Substitutions in a nanobody against Endoribonuclease L-PSP

The target is a bacterial Endoribonuclease L-PSP.

Target sequence: MLRVISTDKAPAAVGPYSQAIAAGGFLFVSGQIPLNPLTGELVTDFEGACRQSLENLFAVVAAGGSSLDNIVKVNIYVRDMGKFSILNEIYMTYFKEHKPARAVVEVSNLPKNAPVEMEAVAIIP

Starting nanobody, numbered sequentially along the chain: QLQLVESGGGLVQAGGSMRLSCAASRNSDIIYMGWHRQAPGKQRELVAKIIGSTTFYADSVKGRFTISRDNTKNTVYLQMNSLKVEDTAVYYCAADFLTEPDPYWGQGTQVTVSS

Computed backbone of the complex, before any changes:
């Protein structure tokens, strides 16, 4: 049975997608660009953008009945691979002992010309 | 082609009311819609914006102006009550789309409040 996840603590789904879908004990979280969910404005400095995208991701994960420790895969899309070490420094402040499977890919563009986008899969306990 | 079409401006006496409307030519992927204004010799300033059901207002218009959005259309309205001479400005509609890097702007509509 599919369950649609929706929360106002992350940017609203404004197109033909859901913030997340729960199915088969898993939670599939849509890509999170660094929009501030309260103001609708994009965070463009790379450090802040990484934090905002992660916080949006975790808000959707929590709304789906899961947690940071239950995230099993994170896919990260960046426009500039030269900033990978900065991404890692921010990322490790959230994923300290628990470390999901991960991919980081450089892309030519993202929605809103965002500097970063993150999606995840989590287990629903 | 994405377009924003404003309507409703004009001349009004102080203390009066006026309603502006703005229709976007596309009805999907809108993050927010809002109104800005530019008075002669001043920089453009935010008047009001609406994100989902949440609204924001400049301090100078709180309690007098109301922004609303048609839930079945890509149209935003600005109801302006208790108008003051200092509300005289060109009012610009703005819409921010997930698929576009920058917000889109209307052509602007003149609002003139006479004493």
């Amino acid at each position: 049975m599919l369950r649609v996840i929706s929360t106002d603590k992350a940017p609203a789904a404004v197109g033909p997608y859901s913030q997340a879908i729960a199915a088969g004990g898993f939670l599939f979280v849509s890509g999170q660009i660094p929009l501030n969910p309260l103001t609708g404005e994009l965070v463009t400095d790379f450090e802040g953008a990484c934090r905002q995208s992660l916080e949006n991701l975790f808000a959707v994960v929590a709304a789906g009945g899961s947690s940071l420790d239950n995230i099993v895969k994170v896919n990260i899309y960046v426009r500039d691979m030269g900033k990978f070490s900065i991404l890692n420094e921010i990322y490790m402040t959230y994923f300290k002992e628990h470390k999901p499977a991960r991919a980081v890919v450089e892309v030519s563009n993202l929605p809103k010309n965002a500097p970063v986008e993150m999606e995840a899969v989590a287990i629903i306990p | 082609q994405l377009q924003l079409v404003e309507s409703g401006g004009g001349l009004v006496q102080a203390g009066g009311s006026m309603r502006l409307s703005c229709a976007a030519s596309r009805n999907s992927d809108i993050i927010y819609m809002g109104w800005h204004r530019q008075a002669p010799g001043k920089q453009r300033e935010l008047v009001a914006k609406i994100i989902g059901s949440t609204t924001f207002y400049a301090d100078s218009v709180k309690g007098r102006f109301t922004i609303s959005r048609d839930n079945t259309k890509n149209t935003v309205y600005l109801q302006m009550n208790s108008l003051k001479v200092e509300d005289t400005a060109v009012y610009y509609c703005a819409a921010d789309f997930l698929t576009e890097p920058d917000p889109y702007w209307g052509q602007g509509t003149q609002v003139t409040v006479s004493s």

Every structure and every effect on binding described here is predicted by computation, and none is measured.

The first variant carries Asp29→Val in the nanobody's CDR1 and Ile51→Leu in CDR2, and it is strongly disfavored by the calculation. In the starting design, Asp29 makes a backbone-to-backbone hydrogen bond with target Val14, while Ile51 rests against target Thr39. The variant cannot be placed on the target with confidence, so there is no way to say which substitution does the damage.

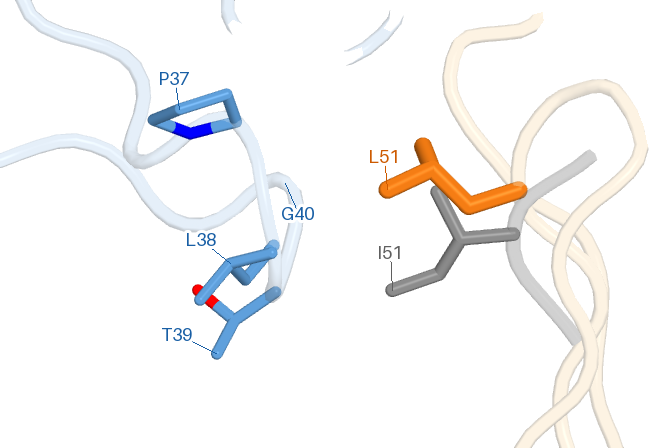
Ile51→Leu beside target Pro37, Leu38, Thr39 and Gly40, with the old side chain in gray, the new one in orange and target residues in blue. In every panel, a dashed line is a polar contact in that particular model; some don't hold up in repeat predictions, and the text doesn't count them.

Tyr32→Trp, in CDR1, comes out ahead of the starting design in the prediction. The tyrosine only grazes target Gly40, whereas the tryptophan lies against it. A glycine leaves its backbone open to a flat ring, and the broader indole probably covers that surface better. Trp32 is carried forward.

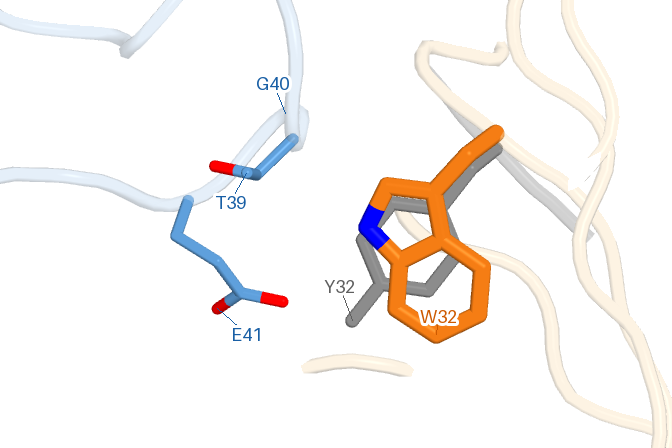
Tyr32→Trp with target Thr39, Gly40 and Glu41.

Combining Ile31→Val in CDR1 with Ile51→Glu puts the nanobody far behind the best design so far. Ile31 normally sits against target Leu35, Gly40 and Lys112, and Ile51 against target Thr39, but this variant has no reliable modelled complex. Shortening one hydrophobic side chain and putting a charge in place of another could each be costly.

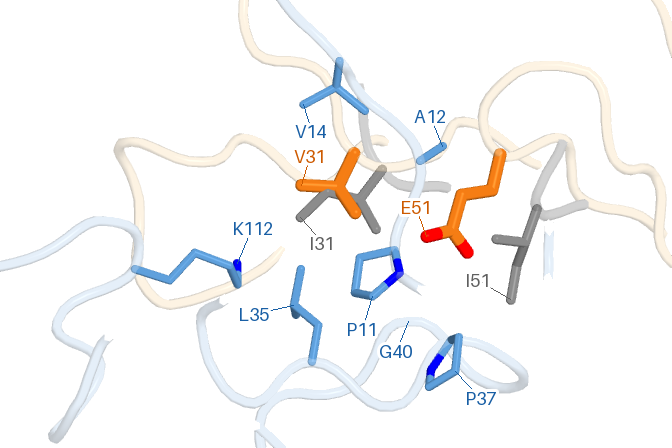
Ile31→Val and Ile51→Glu, with target residues including Val14, Leu35, Pro37, Gly40 and Lys112.

Thr54→Arg in CDR2 together with Phe97→Tyr in CDR3 is favored by the calculation. Thr54 has no consistent partner, while the longer arginine reaches target Leu38 and packs against it. At position 97, the phenylalanine's backbone hydrogen bond to target Lys112 gives way to a marginal contact. The added reach in CDR2 is a plausible source of the gain, although neither substitution is tested alone. Both are kept.

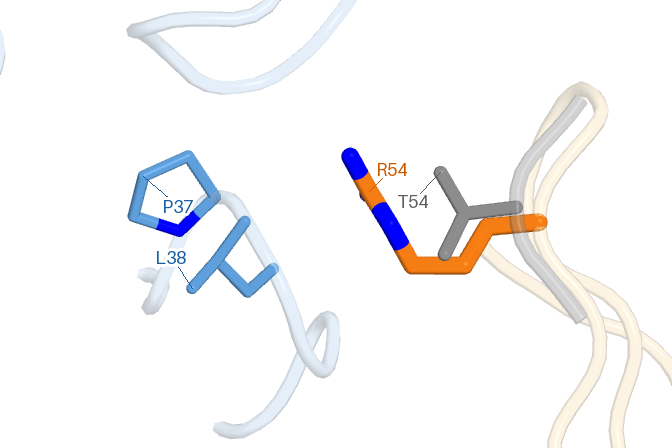
Thr54→Arg near target Pro37 and Leu38.

A variant with Asp29→Gly and, in CDR3, Glu100→Gly comes out behind in the prediction. Both positions bond through their backbones, 29 to target Val14 and 100 to target Lys112, and the glycines keep those hydrogen bonds. Elsewhere, however, nanobody Leu98 loses its packing against target Tyr17. Glycine allows a backbone more freedom, so looser loops may be the cost.

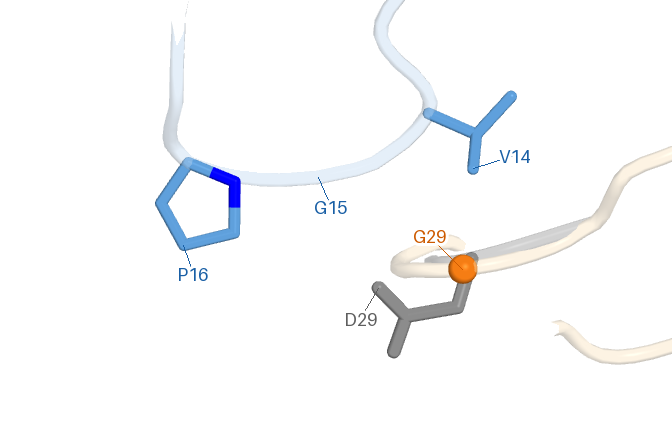
Asp29→Gly alongside target Val14, Gly15 and Pro16.

Arg54→Phe, paired with Asp96→Thr in CDR3, is heavily disfavored. In the best design so far, Arg54 leans on target Leu38 and Asp96 forms a salt bridge with target Lys112. Threonine cannot supply that negative charge, but the prediction settles on no trustworthy arrangement for the variant, and the loss cannot be assigned to either position.

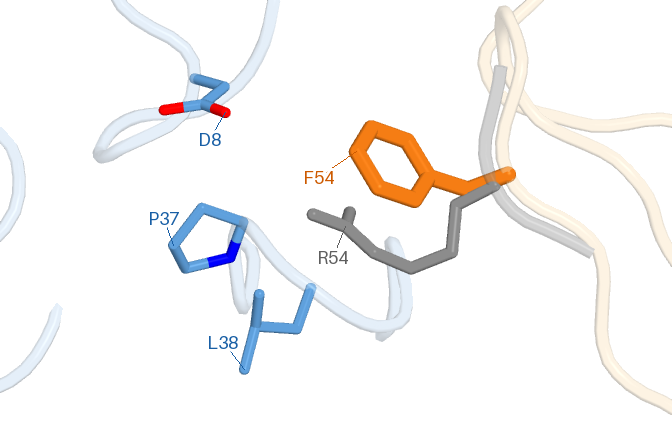
Arg54→Phe, with the variant laid onto the earlier design's pose, near target Asp8, Pro37 and Leu38.

With Lys49→Arg in CDR2 and Leu98→Thr in CDR3, the design falls behind in the prediction. Arg49 does what the lysine does, hydrogen bonding to the backbone of target Thr39 and pairing with target Glu41. Leu98 touches target Val14, Tyr17 and Pro111 and shares a backbone hydrogen bond with target Lys112, while Thr98 keeps only the Val14 contact. Nanobody Arg54 also leaves target Leu38 for target Asp8, where it packs, forms a salt bridge and bonds to the backbone. The likeliest reading is that the small, polar threonine covers the hydrophobic patch poorly.

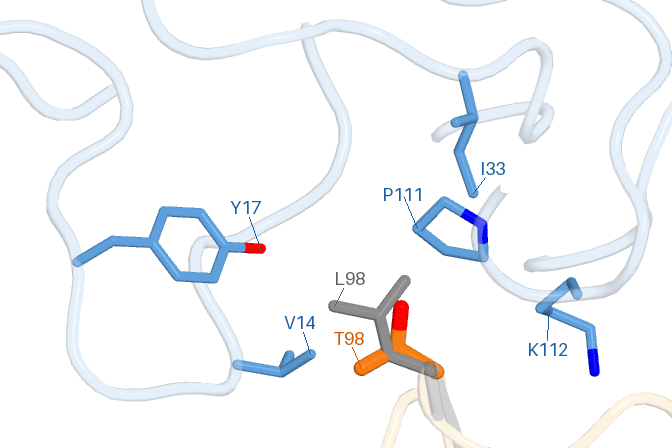
Leu98→Thr among target Val14, Tyr17, Ile33, Pro111 and Lys112.

Asp29→Ser with Asp96→Thr is disfavored by a wide margin. Ser29 preserves the backbone hydrogen bond to target Val14, but Thr96 hardly reaches target Lys112, where the aspartate makes a salt bridge. A hydrogen bond appears between nanobody Trp32 and target Glu41 without rescuing the variant. The contacts point toward position 96, though Ser29 may contribute.

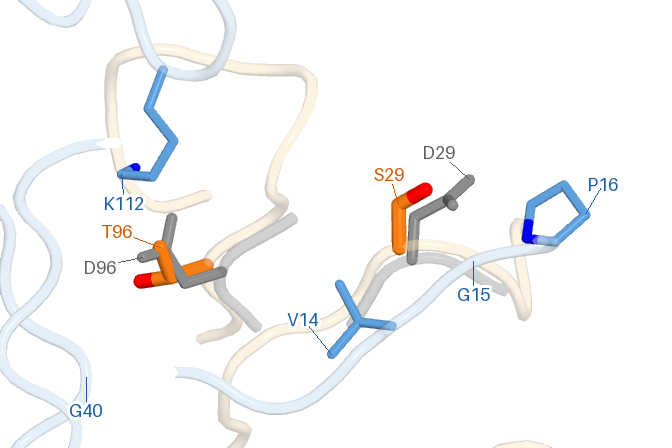
Asp29→Ser and Asp96→Thr with target Val14, Gly15, Pro16, Gly40 and Lys112.

Ile31→Leu and Glu100→Asp together come out behind the best design so far. Leu31 still meets target Leu35 and Lys112, but exchanges the isoleucine's contact with target Gly40 for one with target Val14. Asp100 retains the backbone hydrogen bond to target Lys112. Moving the branch point at position 31 may spoil the fit, but such modest changes do not clearly explain the result.

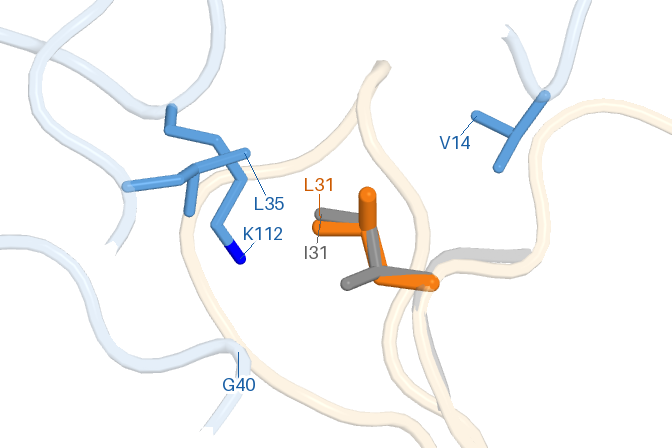
Ile31→Leu amid target Val14, Leu35, Gly40 and Lys112.

The prediction places Ser28→Met in CDR1, combined with Asp96→Tyr, far behind. Position 28 remains peripheral, with serine brushing target Val14 and methionine brushing both Val14 and Pro16. Tyr96 lies against target Gly40 and Lys112 in place of the salt bridge, and nanobody Trp32 again gains a hydrogen bond to target Glu41. Aromatic packing seems a poor replacement for a polar partner to the lysine, though the methionine could share the blame.

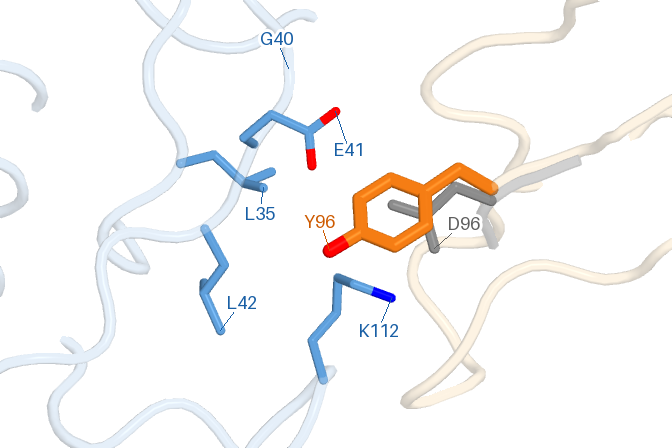
Asp96→Tyr with target Leu35, Gly40, Glu41, Leu42 and Lys112.

Lys49→Tyr plus Tyr97→Pro is sharply disfavored by the calculation. Beforehand, Lys49 engages the backbone of target Thr39 and the charge of target Glu41, while Tyr97 only skims target Lys112. Afterward, the nanobody's position on the target is uncertain. Tyrosine lacks the positive charge, and proline removes a backbone NH and constrains CDR3, so either could be responsible.

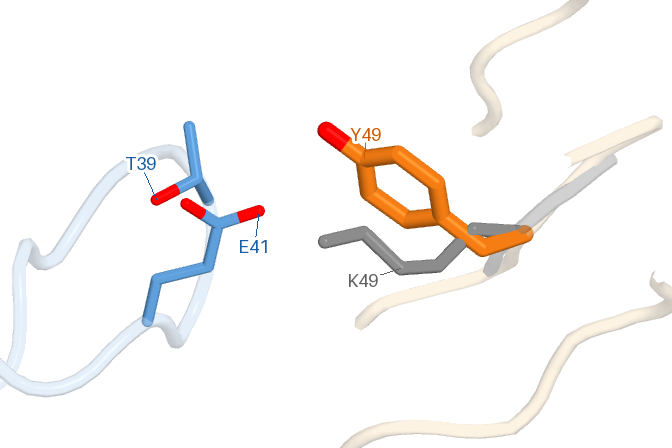
Lys49→Tyr, with the variant superimposed on the earlier design's pose, beside target Thr39 and Glu41.

The variant carrying Trp32→Leu and the CDR3 substitution Pro101→Gln comes out behind. Leucine, like tryptophan, contacts target Gly40. Gln101 keeps the proline's backbone hydrogen bond to target Lys112 and adds packing against target Asn113. The contacts do not account for the decline, which might reflect losing the broad indole or the proline's rigidity.

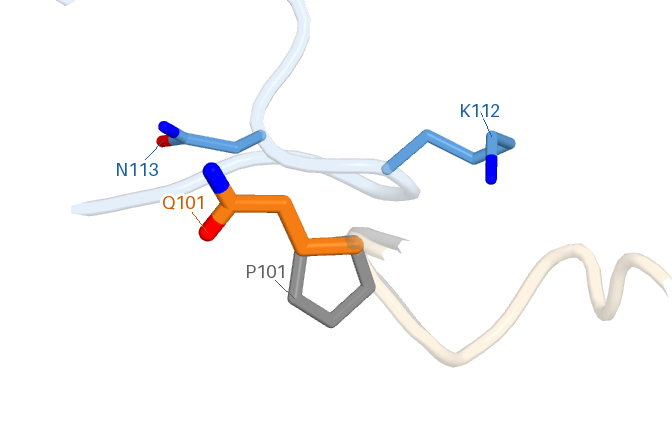
Pro101→Gln next to target Lys112 and Asn113.

Ile51→Val comes out about level with the best design so far, which stays unchanged. Both side chains rest on target Thr39, suggesting that the extra carbon of isoleucine contributes little there.

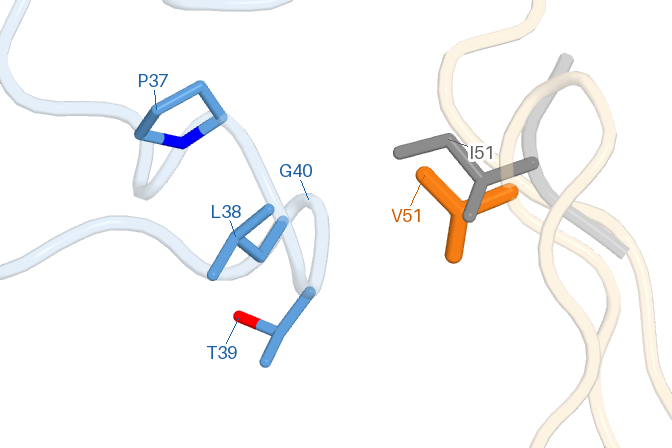
Ile51→Val beside target Pro37, Leu38, Thr39 and Gly40.

Ile30→Phe in CDR1 with Leu98→Asp comes out far behind in the prediction. Ile30 scarcely meets target Val14, whereas Leu98 covers target Val14, Tyr17 and Pro111. No dependable complex emerges for the variant. A carboxylate would probably suit that nonpolar patch badly, although the bulkier Phe30 could also disturb CDR1.

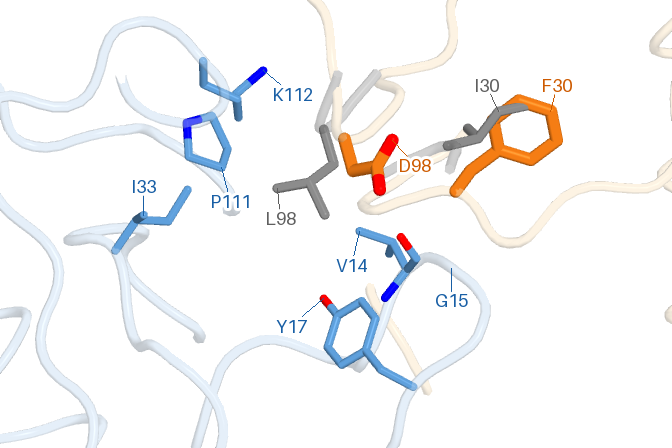
Leu98→Asp and Ile30→Phe with target Val14, Gly15, Tyr17, Ile33, Pro111 and Lys112.

When Ile51→Val is accompanied by Phe56→Leu, also in CDR2, the calculation favors the pair. Val51 maintains the contact with target Thr39, and Leu56 now settles against that threonine too, whereas Phe56 makes only glancing contact with target Leu38. Nanobody Arg54 gains packing and a salt bridge with target Asp8, plus a hydrogen bond to its backbone, while nanobody Leu98 loses its backbone bond to target Lys112. Since Val51 alone makes little difference, the gain appears to need Leu56, perhaps in cooperation with the valine. Both are carried forward.

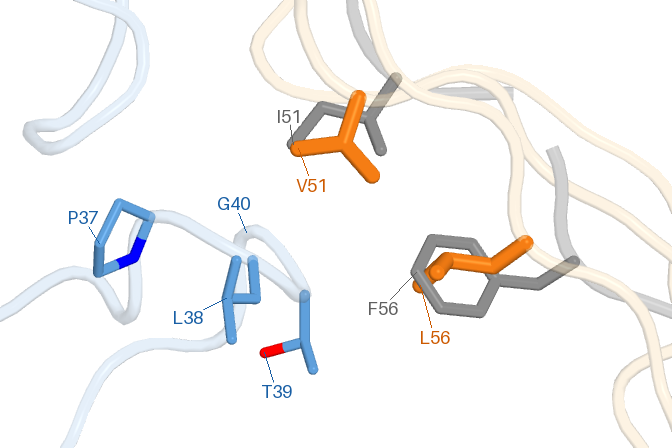
Ile51→Val and Phe56→Leu by target Pro37, Leu38, Thr39 and Gly40.

Asp96→Ser is roughly neutral in the calculation and is not adopted. A hydrogen bond to target Lys112 replaces the salt bridge. Nanobody Trp32 gains a hydrogen bond to target Glu41, and in CDR3 Leu98 recovers its backbone bond to the lysine while Pro101 loses its own. The charge at position 96 thus seems dispensable here when a short polar side chain still engages the lysine.

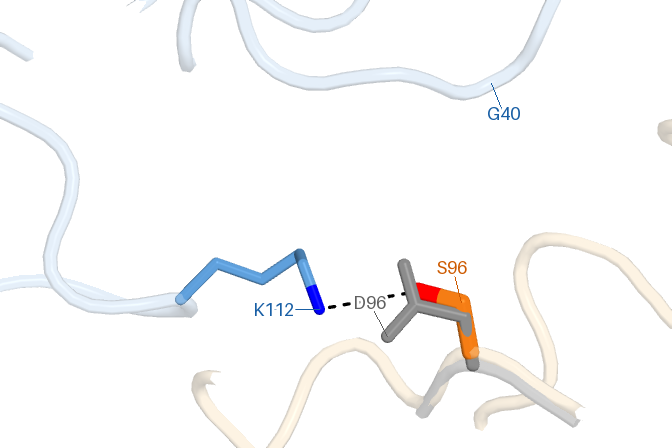
Asp96→Ser with target Gly40 and Lys112.

Ile31→Val together with Val51→Lys is strongly disfavored. In the best design so far, both positions pack against the target, Ile31 at Leu35, Gly40 and Lys112 and Val51 at Thr39, but the variant finds no convincing placement. This echoes the earlier pairing of Val31 with a charged residue at 51, and again the two effects cannot be separated.

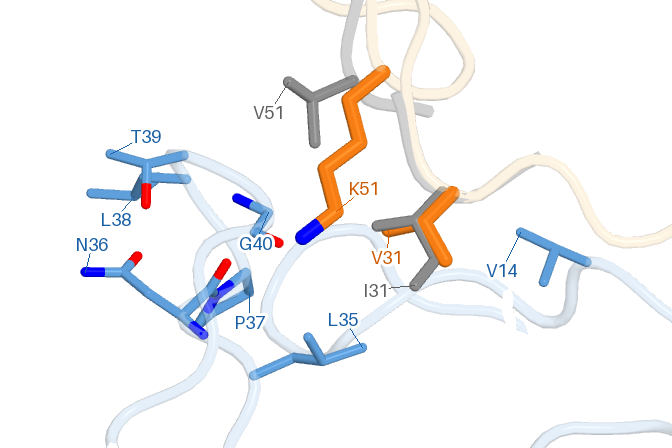
Ile31→Val and Val51→Lys, overlaid on the earlier design's pose, with target Val14 and Leu35 through Gly40.

Trp32→Tyr, a return to the starting residue, comes out behind in the prediction. Both rings lie against target Gly40 in this background, so the presence of that contact does not explain the difference. The larger face of the indole remains a reasonable guess.

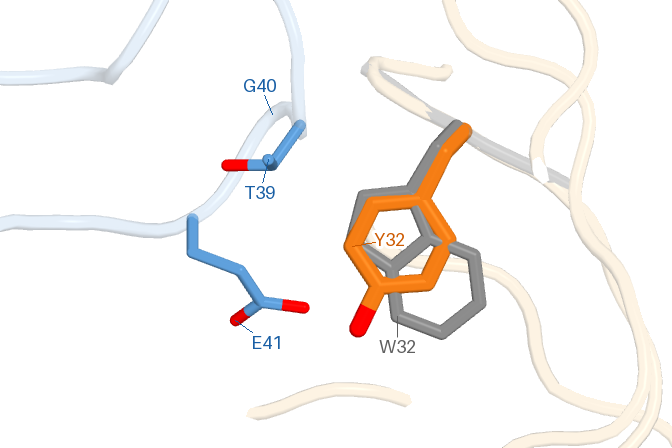
Trp32→Tyr near target Thr39, Gly40 and Glu41.

Asp96→Glu is disfavored by the calculation. Glutamate keeps the salt bridge to target Lys112 and adds packing against it, so no lost contact explains the result. The longer side chain may fit less comfortably than aspartate or serine.

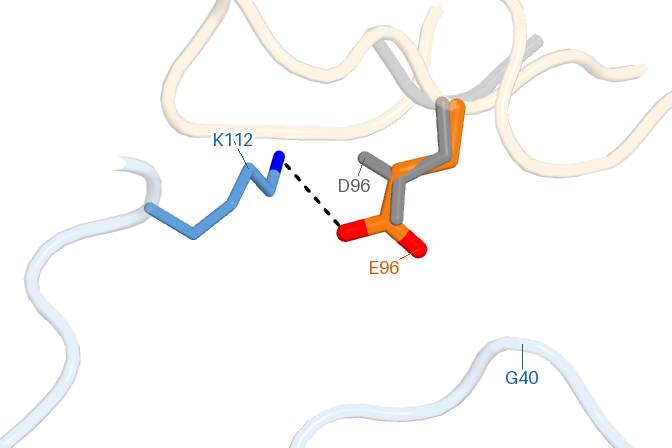
Asp96→Glu beside target Gly40 and Lys112.

The best design overall carries Tyr32→Trp, Ile51→Val, Thr54→Arg, Phe56→Leu and Phe97→Tyr. It comes out far ahead of the start, with a confidently predicted interface.

Final nanobody: QLQLVESGGGLVQAGGSMRLSCAASRNSDIIWMGWHRQAPGKQRELVAKIVGSRTLYADSVKGRFTISRDNTKNTVYLQMNSLKVEDTAVYYCAADYLTEPDPYWGQGTQVTVSS

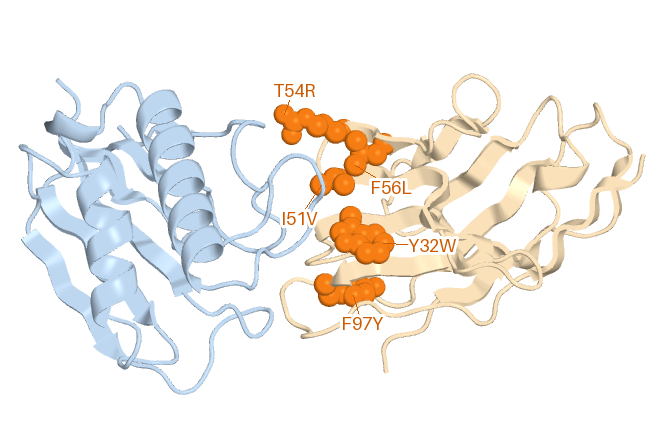
The whole final complex, with the target in pale blue, the nanobody in pale orange and side chains that differ from the start as orange spheres.

The predictions favor a nanobody that surrounds the target loop from Leu35 to Glu41. On the nanobody, that means isoleucine at 31, tryptophan at 32, valine or isoleucine at 51 and leucine at 56. Positive side chains complete the arrangement, with Lys49 pairing with target Glu41 and Arg54 reaching target Asp8, Pro37 and Leu38. In CDR3, the favored designs keep a hydrophobic Leu98 against target Val14, Tyr17 and Pro111. They hold target Lys112 with aspartate at 96, where serine does about as well, and with backbone hydrogen bonds, from positions 97, 100 and 101 in the final design. In CDR1, the backbone of Asp29 bonds to target Val14.

The calculation directly disfavors tyrosine at 32 and glutamate at 96. Paired substitutions argue more tentatively against threonine or tyrosine at 96, polar residues at 98, a charge at 51, replacing Ile31, and introducing glycine or proline into the contacting loops.